# Antibody mutations against a Bradyrhizobium Myb-like protein

The target is a Myb-like domain-containing protein from Bradyrhizobium: MSANRFKSWTETEERLLVALHESGMDHRLIAIQMRRTEAGIDNRLAVITKRAKRAESVSPASLDSPSPAVRG

The starting antibody Fv, numbered sequentially along each chain: VH: QVQLQQSGAELARPGASVKLSCKASGYTSTYQTMNWVKQRTGQGLEWIGEIFSNVGFAYYNEKFKGKATLTADKSSSTAYMQLSSLTSEDSAVYFCTRTSIVDLDENITIEYWGQGTLVTVSA VL: QAVVTQESALTTSPGETVTLTCRSSTGAITEDTDRNWVQEKPDHLFTGLIGGTSNRFPGVPARFSGSLIGDKAALTITGAQTEDEAIYFCALWYDLQWVFGGGTKLTVL

The predicted pose of the binder on its target:
């Protein structure tokens, strides 16, 4: 197994990936263009989606949890 | 048949900016990018970057970030490269050339080249 | 950063077979490496010759062929002609970038 075949994703690469994906480009073609595997493309998109969901869950609406008991 | 027609020679002073153009004609193509390449006299070729015209996304050689800005006008099939803060080191011939994915063959190729644009930066 | 190395100059004669080579500083060039050969004739006339693994582009004479020789890419001209006098560049695709060799000046005497 060659370490040279495992490359981390840069922020710029992720933005390119998202742009190509949202344009409707076939994932196989995206993988060829970026010299990644198709599974790698799919997995990275899933990571980006999970990251976006995590950011959404810390929105101000999540700060409205009810307080316990009021005296009075 | 694809042809890439580049804009004419530029003569500029240090500190100025120039904007070069590259118009594609012949084929209409969906998944190709336009690259820009620098050739200084007696030197090899340096890849500057590429633009994905369908999404307007530019990817740069790190050496040229801040120097080159790539844009495209999809409606006119024209790609542009602006060179900023020119110095004598920017004097060169600049080429556009197309990266193609040869469709279902999964090969990345570079076949068609523009005629080059000479940029001369002199005091 | 990858450095692509080619012979700086070669001389051949009409009818001879000549081979130009291209090597990468990052390691062996293999069947998985996107590799292209480009010809530059006088007045900055650039034309693609070989793309993909070893396929000639349409209109390129059959005397041009691409191959792998050991860990290098090779361009062979079988039966060189005077009009083949030109500069030949190897281009490799690495990490979303094209990396060009320094070019080989071929003289046909």

Nothing was tested in the laboratory; all structures and effects on binding are a model's predictions.

## Heavy Phe52Leu and light Asp32Asn

What follows from heavy Phe52Leu in CDR-H2 with light Asp32Asn in CDR-L1? The mutant is predicted to bind more tightly and becomes the incumbent, the design to beat.

Heavy Phe52 lay against target Leu16, Leu20 and Gln33; the smaller leucine meets Ala19 and Leu20 on the same hydrophobic patch. Light Asn32 makes a backbone hydrogen bond with target Arg35, where aspartate had no steady contact. Either mutation could be responsible.

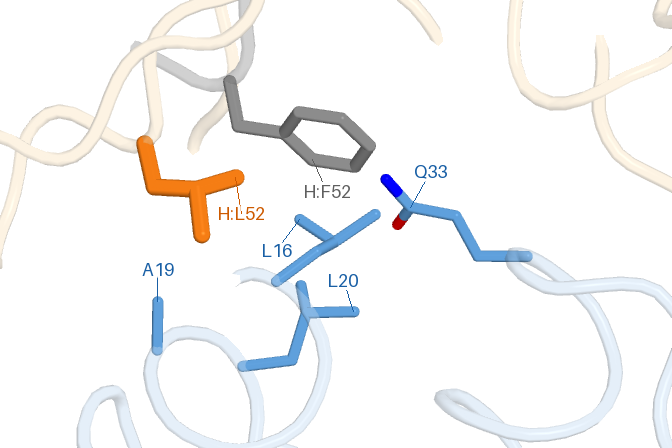
Heavy Phe52Leu, old side chain gray and new orange, with target Leu16, Ala19, Leu20 and Gln33 in blue. Only one of the repeated predictions is pictured each time, with dashes for its possible hydrogen bonds; the text goes by what most predictions agree on, which may be fewer bonds.

## Heavy Met34Ile, Glu106Lys and Ile110Phe

How does heavy Met34Ile in CDR-H1 fare alongside Glu106Lys and Ile110Phe in CDR-H3? The modelled interaction gets stronger, and all three are carried forward.

Heavy Glu106 touched target Ile32 and made a backbone hydrogen bond with Arg35; lysine only grazes Ile32. The other two positions have no steady contact before or after. The pose shifts, bringing heavy Val55 onto target Ala19 and Leu20, so the benefit may be indirect.

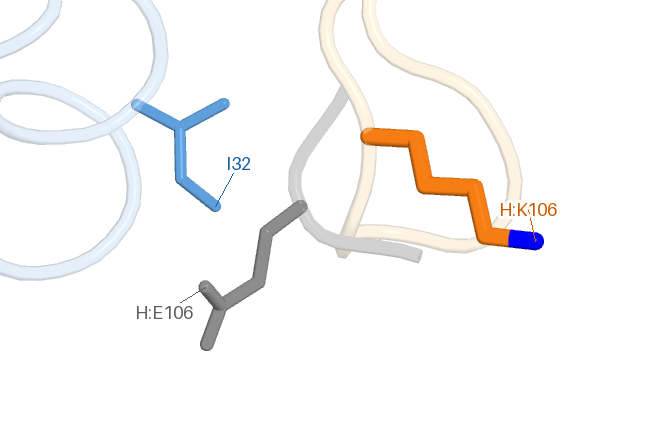
Heavy Glu106Lys with target Ile32.

## Heavy Thr99Leu

What does heavy Thr99Leu do at the base of CDR-H3? This mutant is predicted to bind much more weakly and is dropped.

Threonine only brushed target Arg35, and leucine has no steady contact. However, heavy Leu104 and Thr109 lose their hydrogen bonds with target Arg28 and Arg35, respectively, suggesting that the bulkier side chain distorts the loop.

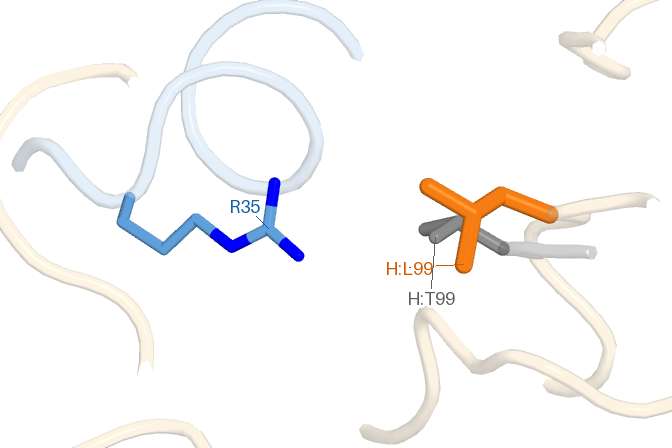
Heavy Thr99Leu with target Arg35.

## Heavy Leu104Ile and light Asp95Glu

What of two conservative CDR3 mutations, heavy Leu104Ile and light Asp95Glu? The modelled interaction gets weaker, so the incumbent stays.

Heavy Leu104 rested on target Leu29 and made a backbone hydrogen bond with Arg28; isoleucine, branching nearer the backbone, scarcely reaches Arg28. Light Glu95 escapes the like charge of target Glu13 but loses aspartate's salt bridge to Lys7. Similar chemistry evidently need not mean similar fit.

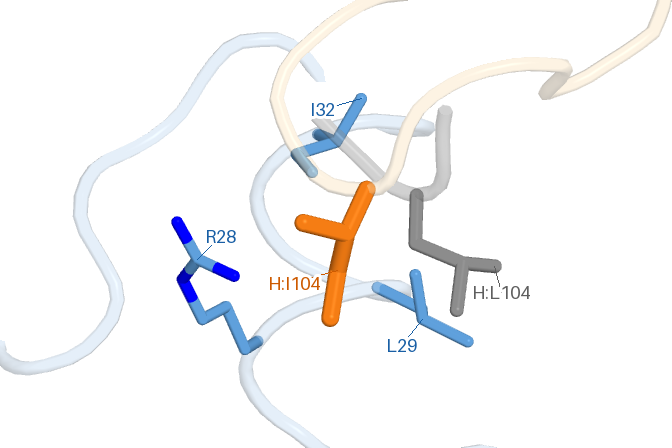
Heavy Leu104Ile with target Arg28, Leu29 and Ile32.

## Heavy Phe57Leu and light Asp34Tyr

Where do heavy Phe57Leu in CDR-H2 and light Asp34Tyr in CDR-L1 lead? Predicted binding is far weaker, and neither is kept.

The model cannot place this mutant reliably, so its contacts are unknown. The pair removes a ring spanning target Thr12, Arg15 and Leu16 along a helix, and a charge paired with target Arg35. Their separate costs are unclear.

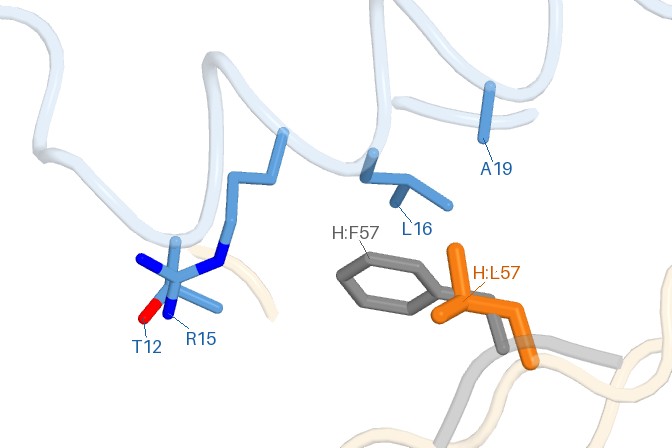
Heavy Phe57Leu with target Thr12, Arg15, Leu16 and Ala19.

## Heavy Gln32Ser

Does heavy Gln32Ser in CDR-H1 matter? Predicted binding is essentially unchanged, and the incumbent remains.

Neither side chain steadily touches the target, which probably explains the tolerance.

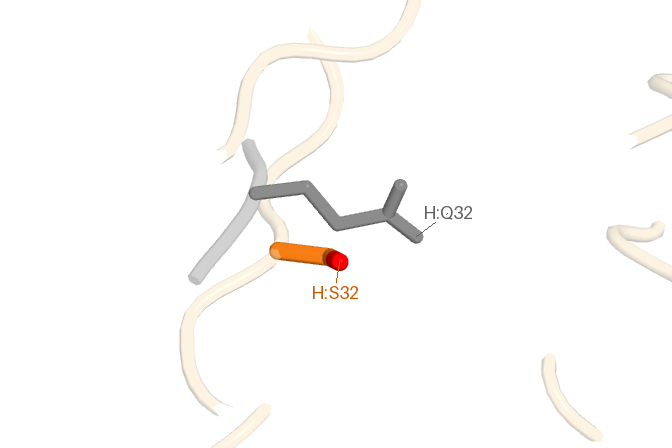
Heavy Gln32Ser, with no target residue near enough to draw.

## Heavy Tyr59Leu and light Asn32Lys

What happens with heavy Tyr59Leu in CDR-H2 and light Asn32Lys in CDR-L1? The modelled interaction stays about level, and neither is adopted.

Tyrosine and leucine both merely skim target Thr12 and Leu16. Light Asn32, by now only brushing target Met1 and Ser2, gives way to a lysine without steady contacts. Both positions appear peripheral.

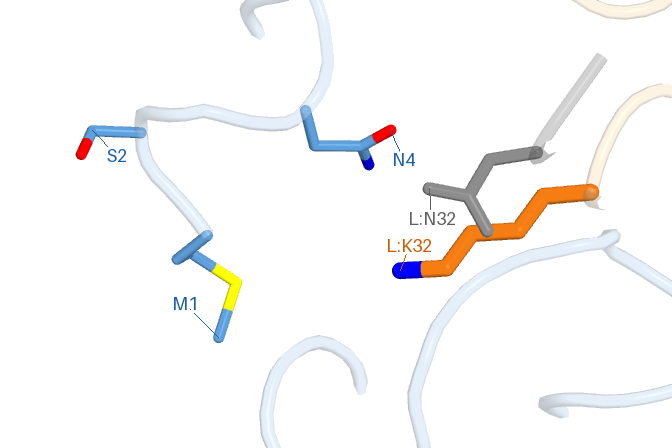
Light Asn32Lys with target Met1, Ser2 and Asn4.

## Heavy Tyr31Phe

What comes of removing a hydroxyl from CDR-H1 with heavy Tyr31Phe? The mutant is predicted to bind more weakly and is set aside.

Tyrosine covered target Met25 and Leu29; phenylalanine keeps only Met25. Heavy Leu104 also loses its hold on target Arg28 and Leu29. The hydroxyl may help seat both loops here.

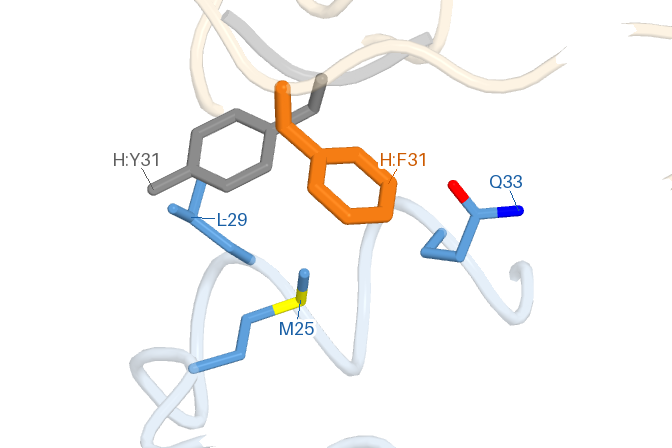
Heavy Tyr31Phe with target Met25, Leu29 and Gln33.

## Light Leu96Lys

How does CDR-L3 take the positive charge of light Leu96Lys? The modelled interaction gets much weaker, leaving the incumbent in place.

Leucine nestled against target Thr12 and Glu13. Lysine might seem a natural partner for that glutamate, yet no dependable binding arrangement emerges. Losing hydrophobic packing and partly burying a charge may outweigh any attraction.

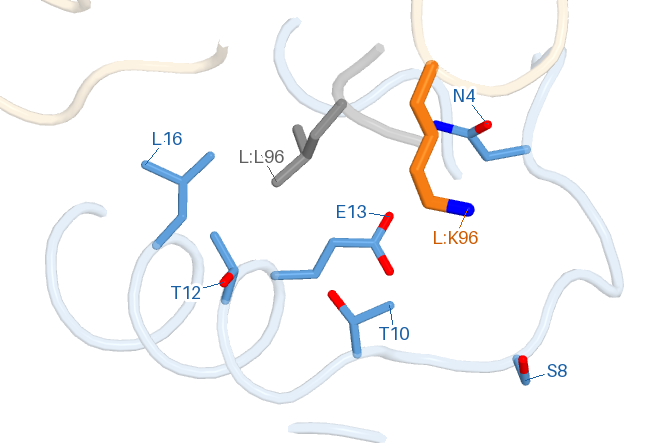
Light Leu96Lys with target Asn4, Ser8, Thr10, Thr12, Glu13 and Leu16.

## Heavy Ser53Pro

What does heavy Ser53Pro bring to CDR-H2? The mutant is predicted to bind more tightly and takes over as incumbent.

Neither residue has a steady target contact, though heavy Asn107 gains packing against target Ile32. Proline restricts the backbone and may steady the loop carrying heavy Leu52, Val55 and Phe57, but the contacts do not establish this.

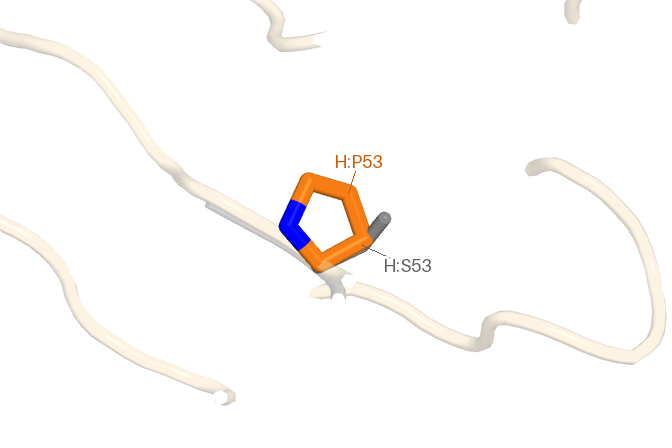
Heavy Ser53Pro, with no target residue near enough to draw.

## Heavy Val55Thr and Leu104Ala, light Leu96Phe

How do heavy Val55Thr, heavy Leu104Ala and light Leu96Phe combine? The modelled interaction weakens, and all are discarded.

Polar threonine only grazes target Ala19 and Leu20, where valine sat snugly. Alanine loses leucine's contacts with target Arg28 and Leu29. Light Phe96 keeps target Glu13 and trades Thr12 for Leu16. Reduced hydrophobic contact is a plausible cause, though no mutation is isolated.

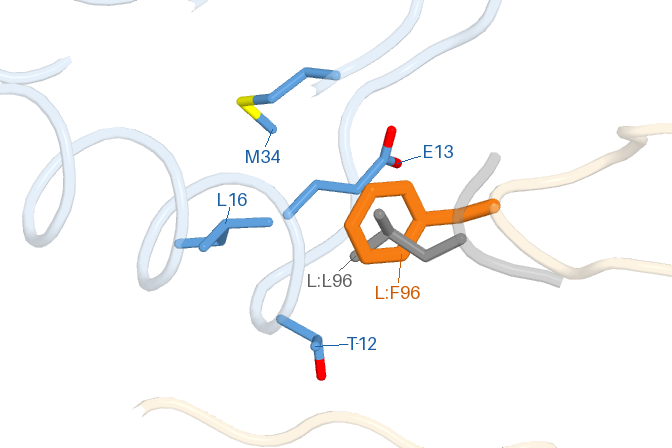
Light Leu96Phe with target Thr12, Glu13, Leu16 and Met34.

## Heavy Val55Ala, Phe57Met and Ile101Val

What results from three smaller side chains, heavy Val55Ala, Phe57Met and Ile101Val? This mutant is predicted to bind far more weakly, so the incumbent stands.

Heavy Ala55 still meets target Ala19 and Leu20, Met57 keeps Arg15 and Leu16 but loses Thr12, and Val101 adds Leu29 to Ile32 and Gln33. These modest differences hardly explain the drop. Losses elsewhere may contribute, including backbone hydrogen bonds with target Arg28 and Gln33 and light Asp95's salt bridge to target Arg36.

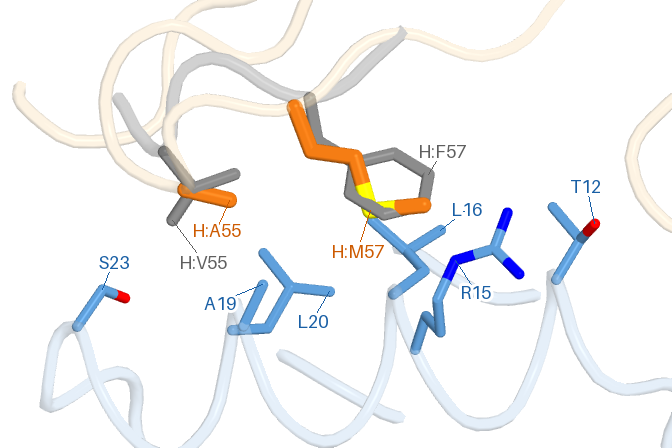
Heavy Phe57Met and Val55Ala with target Thr12, Arg15, Leu16, Ala19, Leu20 and Ser23.

## Heavy Val55Phe

What does an aromatic ring do in heavy Val55Phe? Predicted binding becomes much weaker, and valine is retained.

The model finds no convincing placement for the mutant. Valine fitted against target Ala19 and Leu20, and that helix face probably leaves too little room for a ring.

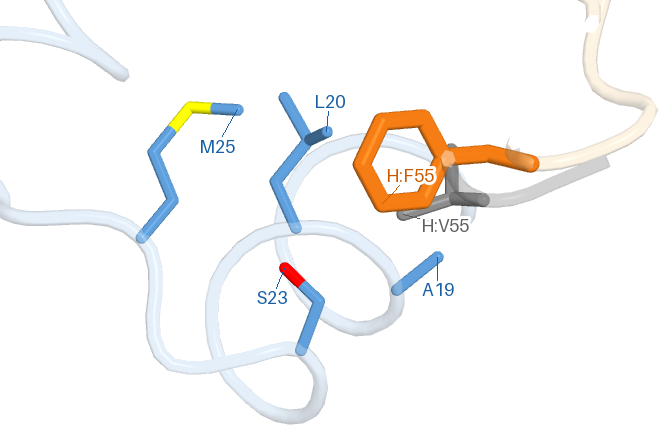
Heavy Val55Phe with target Ala19, Leu20, Ser23 and Met25.

## Heavy Phe57Asp and light Asp95Asn

What if heavy Phe57Asp adds a negative charge while light Asp95Asn removes one? The modelled interaction gets far weaker, and the incumbent holds.

The resulting pose is too uncertain to read. Aspartate could in principle pair with target Arg15, but cannot offer the ring's broad surface to Thr12 and Leu16. Neutral asparagine cannot reproduce light Asp95's salt bridges to target Lys7 and Arg36.

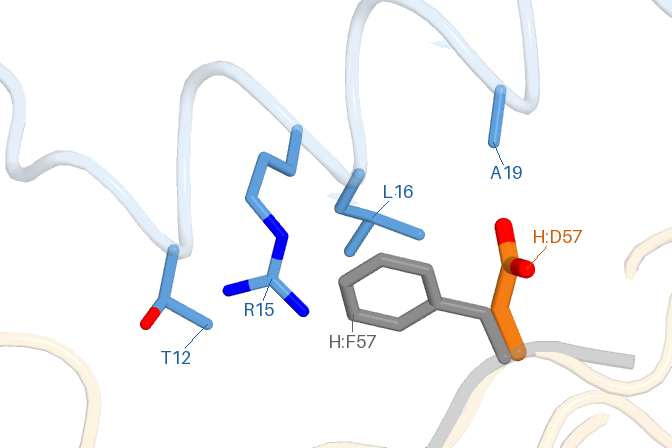
Heavy Phe57Asp, laid onto the earlier design's pose, with target Thr12, Arg15, Leu16 and Ala19.

## Heavy Val55Ile and light Asp34Asn

How does heavy Val55Ile fare with light Asp34Asn? The mutant is predicted to bind about as tightly, and the incumbent continues.

Isoleucine preserves valine's contacts with target Ala19 and Leu20. Light Asn34 still lies against target Arg35, without the salt bridge. That charge may be dispensable, unless isoleucine offsets its loss.

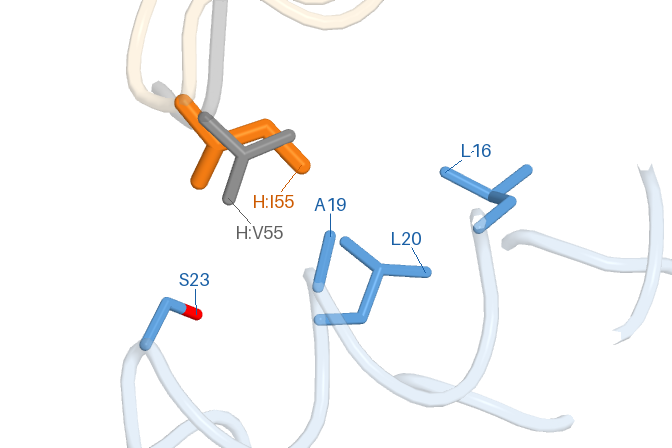
Heavy Val55Ile, the old binder laid onto the new pose, with target Leu16, Ala19, Leu20 and Ser23.

## Heavy Leu52Met and Leu104Trp

What is the effect of heavy Leu52Met with Leu104Trp? The mutant is predicted to bind more weakly and is not kept.

Methionine retains target Gln33 and exchanges Leu16 for Leu20. Tryptophan spreads over target Asp26, Arg28 and Leu29, but the backbone hydrogen bond with Arg28 disappears, as does heavy Tyr31's with target Gln33. Wider coverage may come at the expense of fit.

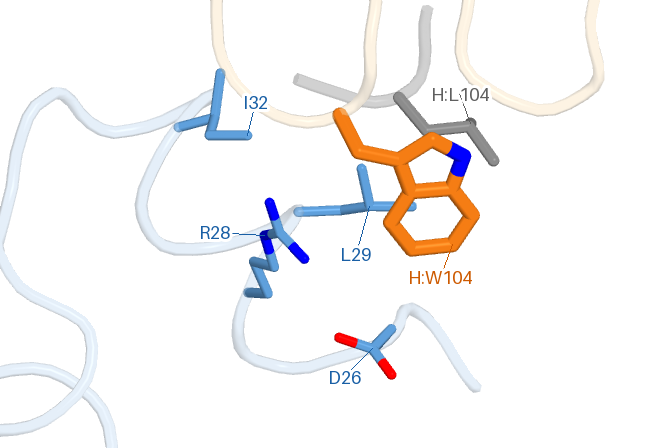
Heavy Leu104Trp with target Asp26, Arg28, Leu29 and Ile32.

## What the target wants

The best design carries heavy Met34Ile, Phe52Leu, Ser53Pro, Glu106Lys and Ile110Phe, plus light Asp32Asn. It is predicted to bind far more tightly than the start, with moderate confidence in the modelled interface.

Its sequence: VH: QVQLQQSGAELARPGASVKLSCKASGYTSTYQTINWVKQRTGQGLEWIGEILPNVGFAYYNEKFKGKATLTADKSSSTAYMQLSSLTSEDSAVYFCTRTSIVDLDKNITFEYWGQGTLVTVSA VL: QAVVTQESALTTSPGETVTLTCRSSTGAITENTDRNWVQEKPDHLFTGLIGGTSNRFPGVPARFSGSLIGDKAALTITGAQTEDEAIYFCALWYDLQWVFGGGTKLTVL

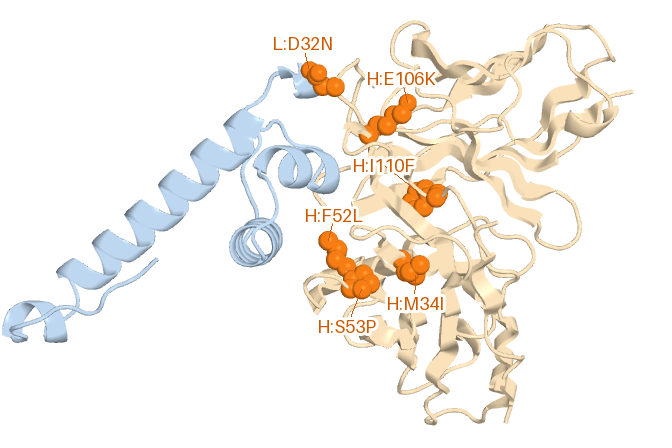
The final complex, target pale blue and binder pale orange, with side chains that differ from the start as orange spheres.

Along the target helix from Thr12 to Leu20, the predictions favor well-fitted hydrophobic side chains: heavy Leu52, valine or perhaps isoleucine at heavy 55, heavy Phe57 and light Leu96. Around target Met25 to Gln33, they favor heavy Tyr31, Ile101 and Leu104. Every replacement of heavy Phe57 or Leu104 fares worse, though always alongside other mutations.

The target's basic loop residues suit light Asp95, which pairs with Lys7 and Arg36. Target Arg35 is met by heavy Thr109 and light Asp34, Trp93 and Trp98, although the aspartate's charge may be optional. Behind the contacts, the predictions favor proline at heavy 53 and threonine at heavy 99.

The clearest things they advise against are an aromatic ring at heavy 55, leucine at heavy 99, lysine at light 96 and removing heavy Tyr31's hydroxyl.